Biochemist: An exposed aspartate sits midway along a helix of our target, a GRAM domain-containing protein from Nitrososphaerota, and a nanobody is modelled against it.

The target sequence is MIEQGKDENIIIQEDCGEDKFGSGYLTLTNQRIIFQKGEARMLTLSKKITEIYLEVSLNKIKTVKTEGLLAKKVVIEVSEESGSKLYKFGVFSPGKWKDVIKDAVKTSSSK

The starting nanobody is DVQLVESGGGLVQPGGSLRLSCAASESIFRDYAMAWYRQGPGEQRELVAVIASSGYTNYADSVKGRFTISRDNAKNMVYLLMSNLRPEDTAVYYCNRLGNGPWGQGTQVTVSS

Modelled complex:
């Protein structure tokens, strides 16, 4: 599992696929979104050598949307040094993920 | 800034029910996800339920089917209806904007066995 920071709380987690990385475990907290190799997270709970495919602070998320006529994926747009990059996750309820990510981003930027 | 006040806790027997309330000092609930957390003795605070601004809800596995989170945006209220309570539900319960900002005093729920 992830190593939680000070005042960090897990909001939602799901096993899913990402277009580039394949199968993994998607976690949203009130501070960041993380995509990890699913199997290894159960065996490496306390170690920094956990295979993290993606770790994005919420303040780097530009947009969140669903993709397709039937909303088949949740898509996040991330600010990176070389420009924006998209990550697409095949989750069970993409609309649920979109709404909760948007809320978390909004709350993290609230003073 | 925003103050959140939890109420509705108490002593209840196993199998009993309680409804917790969360009041905000300001009109903030409409645009934010809200959540209930709980903290038992010597434990970390854990997420119990979340309700998104859209109305989508999610629950910890330990409370699914027993607890219901709801909101009344016009009254700036969030609720947690707890049914079929068990001794392991004993904790101080808190509402919060997904763990951000200051925490209130919480409301104690004690389920005697």
């Amino acid at each position: 599992m992830i190593e939680q920071g000070k005042d960090e709380n897990i909001i939602i987690q799901e096993d899913c696929g990402e277009d580039k990385f394949g199968s993994g475990y998607l976690t949203l907290t009130n501070q960041r979104i993380i995509f990890q190799k699913g199997e290894a997270r159960m065996l490496t709970l306390s170690k920094k050598i956990t295979e993290i495919y993606l770790e994005v602070s919420l303040n780097k998320i530009k947009t969140v949307k669903t993709e397709g006529l039937l909303a088949k994926k949740v898509v996040i747009e991330v600010s990176e040094e070389s420009g924006s990059k998209l990550y697409k996750f095949g989750v069970f309820s993409p609309g649920k993920w979109k709404d909760v990510i948007k809320d978390a981003v909004k709350t993290s930027s609230s003073k | 800034d925003v103050q959140l006040v939890e109420s509705g806790g108490g002593l209840v027997q196993p199998g009993g029910s309680l409804r917790l309330s969360c009041a905000a000092s300001e009109s903030i609930f409409r645009d934010y996800a809200m959540a209930w957390y709980r903290q038992g003795p010597g434990e970390q605070r854990e997420l119990v339920a979340v309700i998104a601004s859209s109305g989508y809800t999610n629950y910890a596995d330990s409370v699914k089917g027993r607890f219901t989170i709801s909101r009344d945006n016009a009254k700036n209220m969030v609720y947690l209806l707890m049914s079929n309570l068990r001794p392991e539900d004993t904790a101080v319960y808190y509402c919060n904007r997904l763990g951000n900002g200051p925490w209130g005093q919480g409301t104690q729920v004690t389920v005697s066995s």

Numbering runs sequentially along each chain, with no antibody scheme. How does the pair fit together?

Structural biologist: That aspartate is target D103, on a helix that also presents K96, D99, V100, A104, K106 and T107. The binder's CDR1 and CDR2 lie along this helix, while its CDR3 and framework reach the target's strand residue I11 and loop residues N9 and N30. Every structure here is predicted and every effect comes from comparing modelled interfaces, so nothing is measured. Each mutant is built on and judged against the incumbent, the best design so far.

Biochemist: How does predicted binding shift, if at all, with S54R/N58Q in CDR2?

Structural biologist: It shifts downward. In the starting design, binder S54 hydrogen-bonds to target D99, and binder N58 to target K96. The mutant has no reliable pose. Longer side chains may overshoot these partners, but I can't separate the edits. The starting design remains the incumbent.

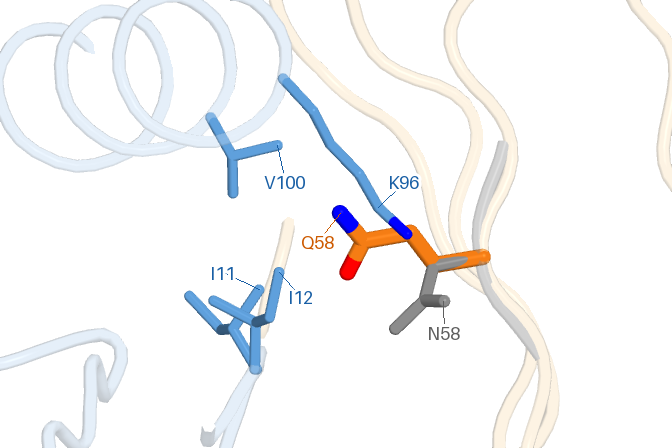
N58Q overlaid on the earlier pose near target I11, I12, K96 and V100, with the old side chain gray, the new one orange and target residues blue. The close-ups each come from a single predicted structure, whose polar contacts are dashed; the text counts only contacts that most of the models share.

Biochemist: Classify the predicted effect of L98T, in CDR3, on affinity: enhancing, neutral or detrimental?

Structural biologist: Detrimental. Binder L98 rests against target I11, D103 and A104, and its backbone hydrogen-bonds to target N30. With threonine the complex can't be placed confidently. A shorter, more polar side chain probably covers that largely nonpolar patch less well, so leucine stays.

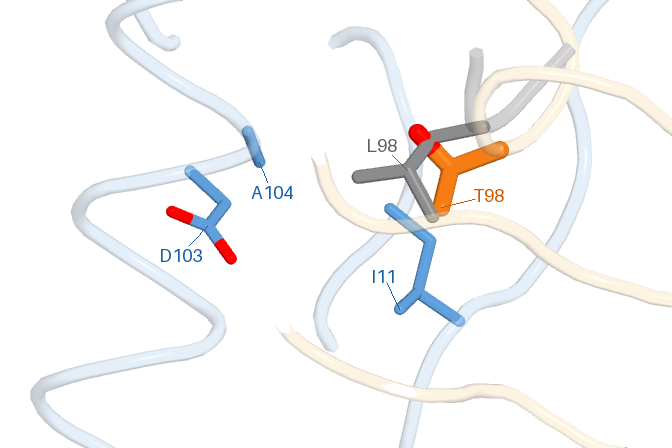
L98T beside target I11, D103 and A104.

Biochemist: With A33I, in CDR1, is computed binding increased, decreased or unchanged?

Structural biologist: Increased. Binder A33 touches only target D103, whereas isoleucine also reaches I11 and A104 and makes a backbone hydrogen bond to T107. It seems to fill nonpolar space between the target's strand and helix.

The surrounding contacts adjust too. Binder D31 trades its backbone hydrogen bond to target K106 for a salt bridge, binder Y37 hydrogen-bonds to target N9, and binder L47 moves from target I11 to N9. Binder S54 loses its hydrogen bond to target D99. This mutant becomes the incumbent.

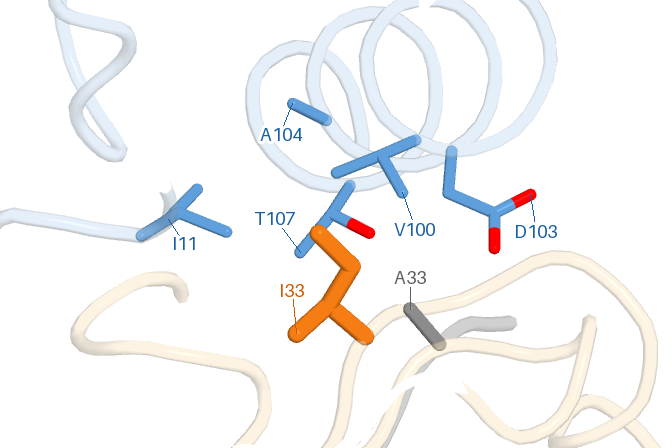
A33I among target I11, V100, D103, A104 and T107.

Biochemist: Would I33L/A52Y be expected to hurt the binder's grip?

Structural biologist: Yes, it is predicted to weaken binding greatly, and no dependable pose emerges. Leucine branches differently from binder I33, so it may fit poorly between target I11 and A104. Binder A52, in CDR2, only grazes target V100 and D103, but that needn't mean there is room for a tyrosine. Either edit could be responsible, and neither is kept.

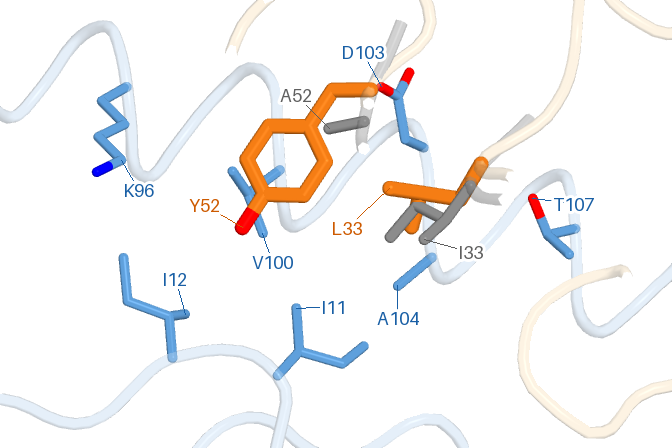
I33L/A52Y with target I11, V100, D103, A104 and T107.

Biochemist: What is the expected binding outcome of I33F/Y56V?

Structural biologist: Probably much diminished binding, with no trustworthy pose. In the incumbent, binder Y56 of CDR2 lies against target I12, K96 and V100 and hydrogen-bonds to the backbone of I11. Valine has neither that reach nor a hydroxyl, and phenylalanine may crowd the space binder I33 fills. The two effects are entangled, and the incumbent stands.

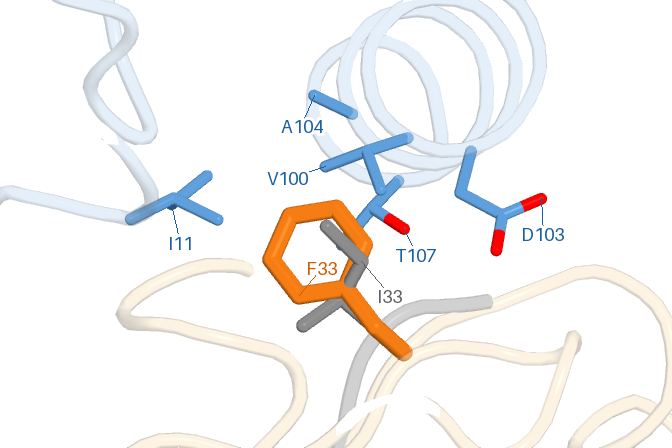
I33F overlaid on the earlier pose near target I11, V100, D103, A104 and T107.

Biochemist: Would Y32G/Y56F strengthen the modelled grip?

Structural biologist: No, it is predicted to weaken it. Binder Y32, in CDR1, covers target K106, T107 and S110, while glycine merely brushes T107. Binder F56 keeps the ring's contacts with target I12, K96 and V100 but has no hydroxyl for the I11 backbone. Binder R97 gains a contact with target T107, which apparently doesn't make up for these losses. Both edits are dropped.

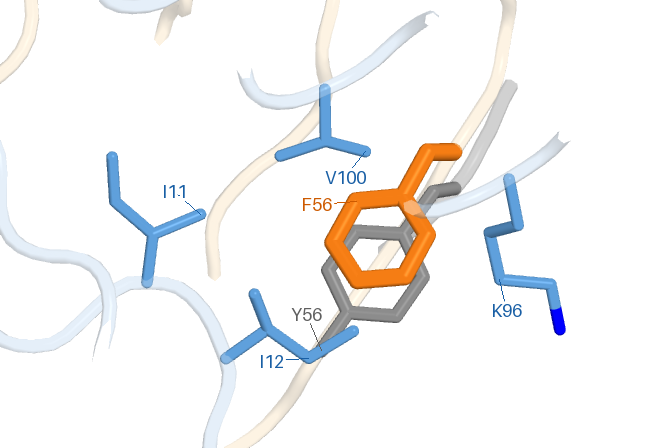
Y56F beside target I11, I12, K96 and V100.

Biochemist: Which way does predicted binding move with D31Y, in CDR1?

Structural biologist: Sharply downward. Binder D31 forms a salt bridge with target K106, and the mutant's placement is uncertain. Tyrosine removes the negative charge and adds a large ring, either of which could spoil the fit beside that lysine. Aspartate stays.

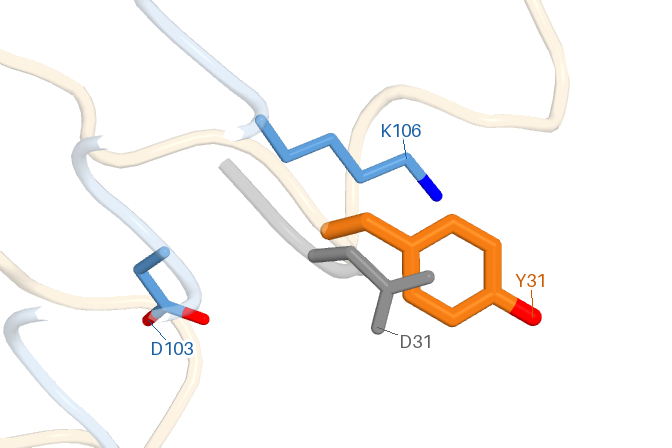
D31Y overlaid on the earlier pose near target D103 and K106.

Biochemist: Is Y32H enhancing, neutral or detrimental for computed affinity?

Structural biologist: Enhancing. Binder Y32 lies against target K106, T107 and S110 without hydrogen-bonding to them. Histidine still contacts K106 and T107, and adds hydrogen bonds to T107 and S110. A compact ring with nitrogens that can donate or accept seems well suited to this hydroxyl-bearing end of the helix. The incumbent now carries A33I/Y32H.

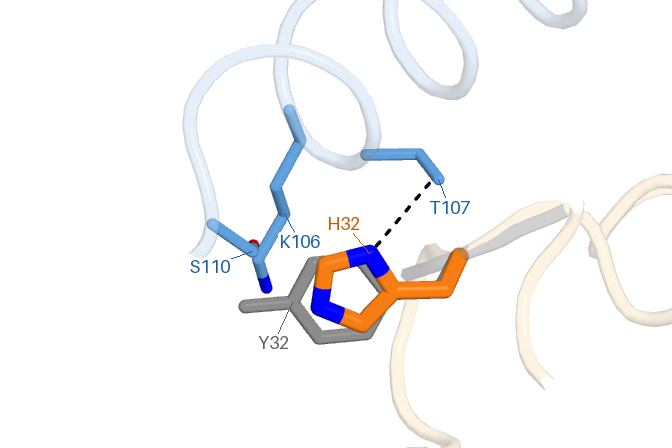
Y32H beside target K106, T107 and S110.

Biochemist: Classify predicted binding with S53K/R97H as increased, decreased or unchanged.

Structural biologist: Greatly decreased, and the pose is unresolved. Binder S53, in CDR2, hydrogen-bonds to target D103 through both backbone and side chain. Lysine offers an opposite charge but may be too long for so close an arrangement. Binder R97, in CDR3, hardly reaches target T107 and S110, which makes S53K my likelier suspect, though the pair can't prove it. Neither edit is retained.

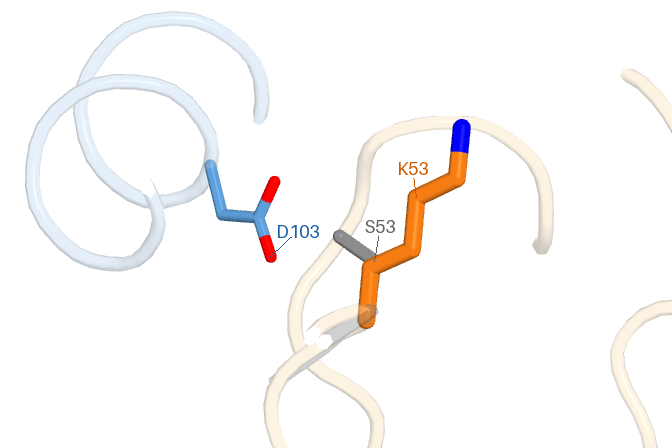
S53K overlaid on the earlier pose near target D103.

Biochemist: Do the predictions say L98P would hurt the grip?

Structural biologist: Yes, modelled binding weakens. Binder L98 now contacts target N9, I11 and N30, and proline keeps only N30. Binder Y37 picks up packing against target N9, but binder Y56 loses its hydrogen bond to the target I11 backbone. Proline's short reach and constrained backbone may loosen the fit along that strand. Leucine remains.

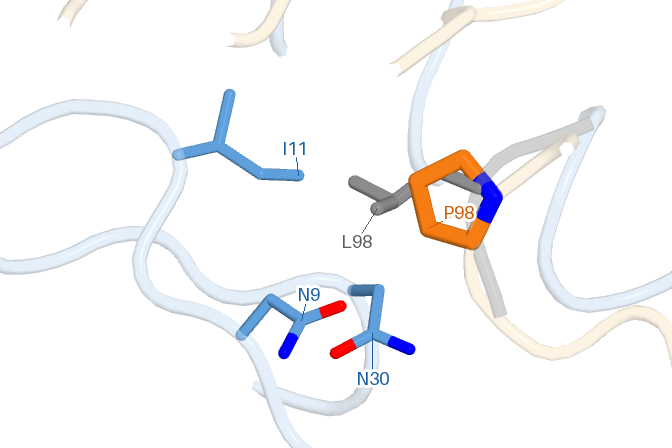
L98P beside target N9, I11 and N30.

Biochemist: What binding outcome should we expect from D31K?

Structural biologist: Probably far weaker binding. Binder D31 pairs with target K106 but also sits near the like-charged D103, so reversing its charge trades one repulsion for another. No confident arrangement comes out. Together with D31Y, this suggests that a small acidic residue suits the neighborhood of K106 despite D103. The incumbent is unchanged.

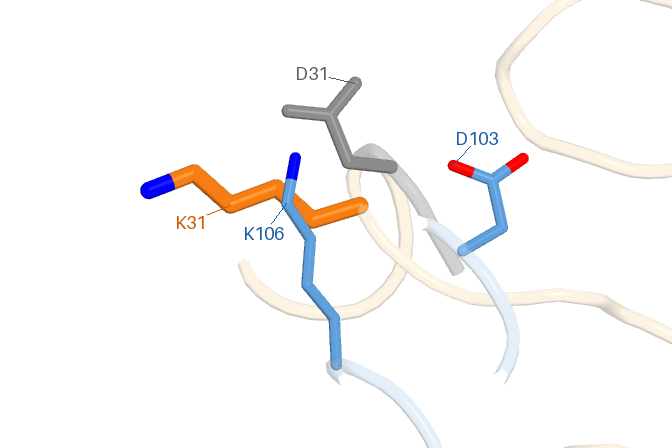
D31K beside target D103 and K106.

Biochemist: Would S54K/R97Y strengthen the grip in the model?

Structural biologist: Yes, predicted binding strengthens. Binder Y97 settles against target T107 and S110, which arginine scarcely reached. Binder H32 adds packing with target S110, and binder L98 with target T107. Binder K54 contacts target D99 as serine did, bringing a complementary charge although no salt bridge appears. Either edit may contribute, and both join the incumbent.

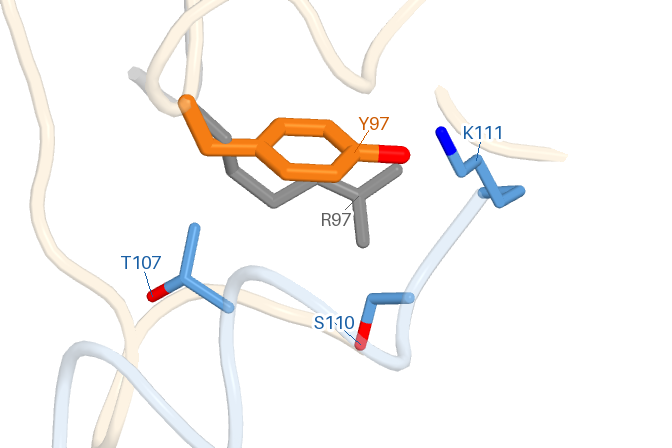
R97Y beside target T107, S110 and K111.

Biochemist: How, if at all, does K54D shift predicted binding?

Structural biologist: It shifts a long way down. Binder K54 lies against target D99, so this edit would put one carboxylate next to another. The mutant has no settled pose to inspect, but repulsion is a reasonable inference. Lysine stays.

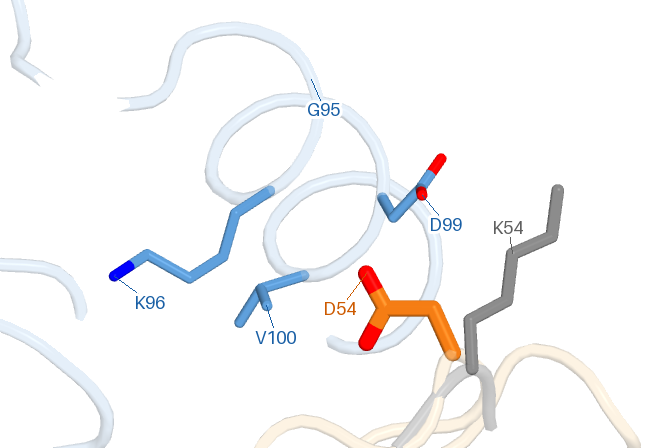
K54D overlaid on the earlier pose near target G95, K96, D99 and V100.

Biochemist: And how would you classify the predicted effect of K54H on affinity?

Structural biologist: Strongly detrimental. Binder H54 still touches target D99, so the contacts don't explain the drop. Histidine is mostly uncharged and less flexible than lysine, which may matter. Charge alone isn't an established rule, though, since serine served earlier and arginine fared worse when paired with N58Q. The incumbent keeps K54.

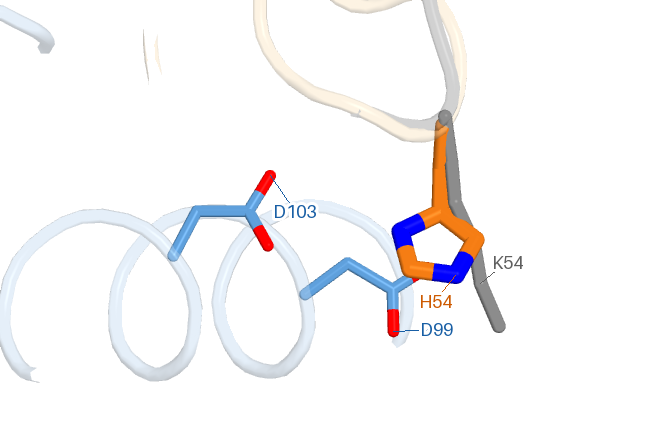
K54H beside target D99 and D103.

Biochemist: Does D31W/A52G leave computed binding increased, decreased or unchanged?

Structural biologist: Decreased by a wide margin, with no credible pose. Binder D31 still contacts target K106, though without a salt bridge in this incumbent, and tryptophan puts a bulky neutral ring there. Glycine removes binder A52's glancing contact with target V100 and D103 and may make CDR2 more flexible. The result fits the other replacements of D31, but the blame can't be assigned. Both edits are discarded.

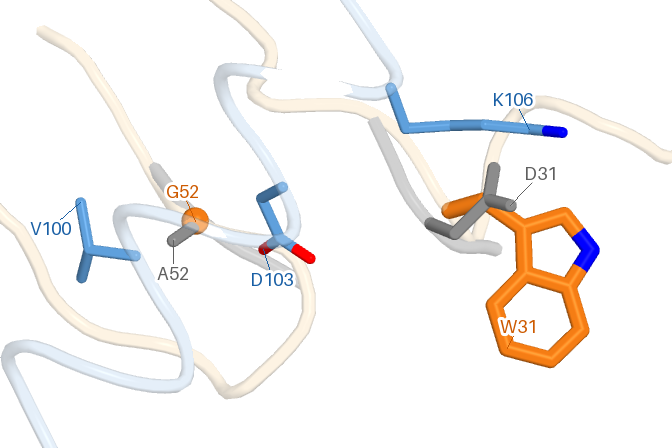
D31W/A52G overlaid on the earlier pose near target V100, D103 and K106.

Biochemist: Would L98Q hurt the predicted grip?

Structural biologist: Yes, binding is expected to weaken. Like leucine, binder Q98 contacts target N30 and T107 and makes the backbone hydrogen bond to N30, but it loses I11. A new salt bridge between binder K54 and target D99 doesn't rescue it. This points to nonpolar contact with target I11 as leucine's contribution, and leucine is retained.

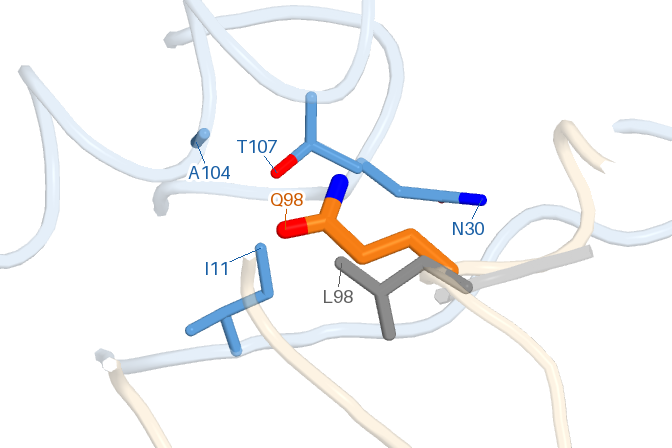
L98Q among target I11, N30, A104 and T107.

Biochemist: What is the expected outcome for binding with S53L?

Structural biologist: Probably much poorer binding. Binder L53 keeps the backbone hydrogen bond to target D103 but replaces serine's side-chain hydrogen bond with plain packing. Covering a carboxylate with hydrocarbon while removing its partner is likely costly. The loss comes even though binder K54 gains a salt bridge to target D99 and binder Y37 packs against target N9. Serine stays.

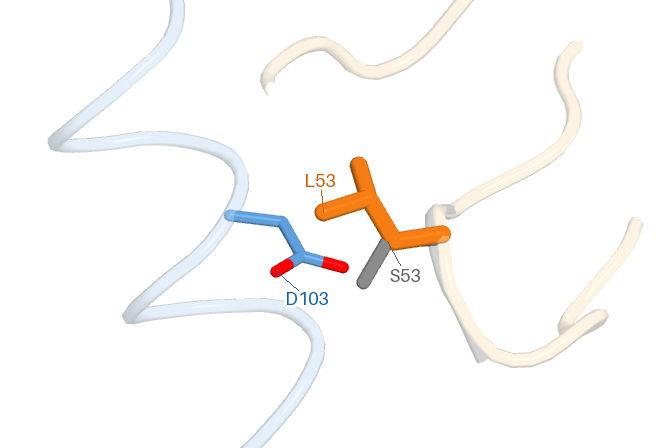
S53L beside target D103.

Biochemist: Would Y56R/Y97F strengthen the computed grip?

Structural biologist: No, predicted binding falls steeply, and the docking is unreliable. Binder Y56 spans target I11, I12, K96 and V100 and bonds to the I11 backbone. Arginine would bring a positive charge onto a mostly nonpolar patch beside a lysine. Phenylalanine keeps the ring that binder Y97 lays against target T107 and S110, so it looks the milder edit, but it isn't tested alone. Both tyrosines remain.

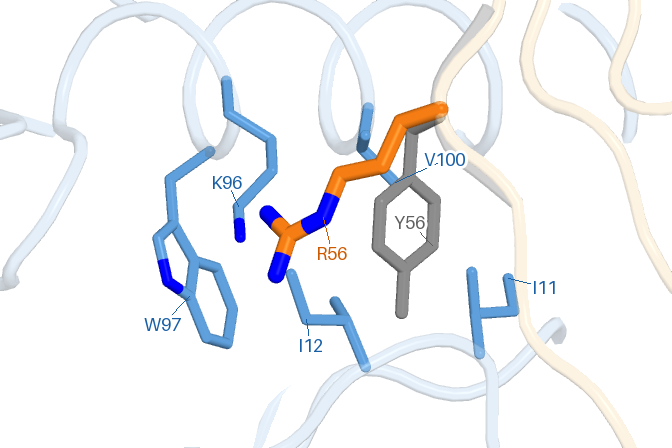
Y56R overlaid on the earlier pose near target I11, I12, K96, W97 and V100.

Biochemist: Where does predicted binding go with N58S/L98K?

Structural biologist: Far downward, without a pose I can trust. Binder N58 now hydrogen-bonds to the backbone of target I11, which serine may be too short to reach. Lysine would put a charge where binder L98 meets the side chain of that same isoleucine. Both edits could disturb the hold on the strand, and neither is carried forward.

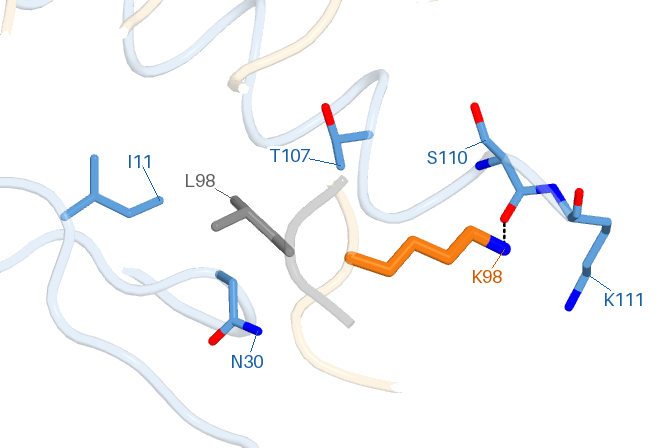
L98K among target I11, N30, T107, S110 and K111.

Biochemist: Which design comes out best overall?

Structural biologist: The incumbent with Y32H/A33I/S54K/R97Y. It is predicted to bind far better than the starting design, although confidence in its modelled interface is only moderate.

Its sequence is DVQLVESGGGLVQPGGSLRLSCAASESIFRDHIMAWYRQGPGEQRELVAVIASKGYTNYADSVKGRFTISRDNAKNMVYLLMSNLRPEDTAVYYCNYLGNGPWGQGTQVTVSS

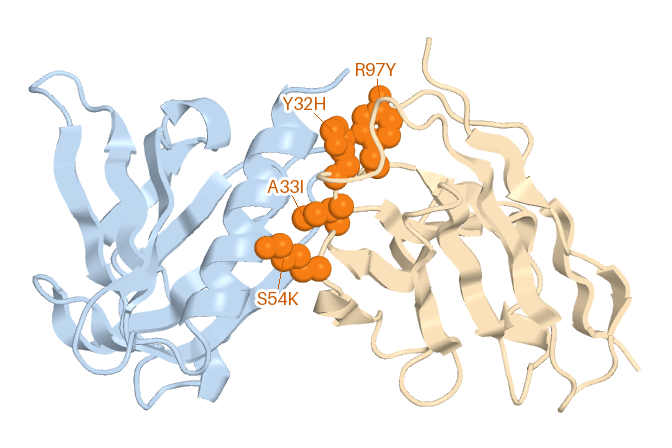
The whole final complex, with the target pale blue, the binder pale orange and the side chains that differ from the start as orange spheres.

Biochemist: So what does this target want from a binder?

Structural biologist: The predictions favor nonpolar side chains around target I11 and A104, supplied by binder I33 and L98. Binder Y56 covers the neighboring I12 and V100 of the target and, with binder N58, hydrogen-bonds to the target's I11 backbone. Framework residues Y37 and L47 meet target N9.

Along the helix, they favor a small hydrogen-bonding serine at binder 53 for target D103, and aspartate at binder 31 beside target K106. Target T107 and S110 suit polar rings, histidine at binder 32 and tyrosine at 97, while lysine at binder 54 faces target D99. The gain from those last two residues is seen only in combination.

The models argue against polar residues or proline at binder 98, aspartate or histidine at 54, leucine at 53, and aromatic or positive replacements at 31. Enlarging binder I33 or replacing Y56 also looks risky, though that evidence comes only from paired edits.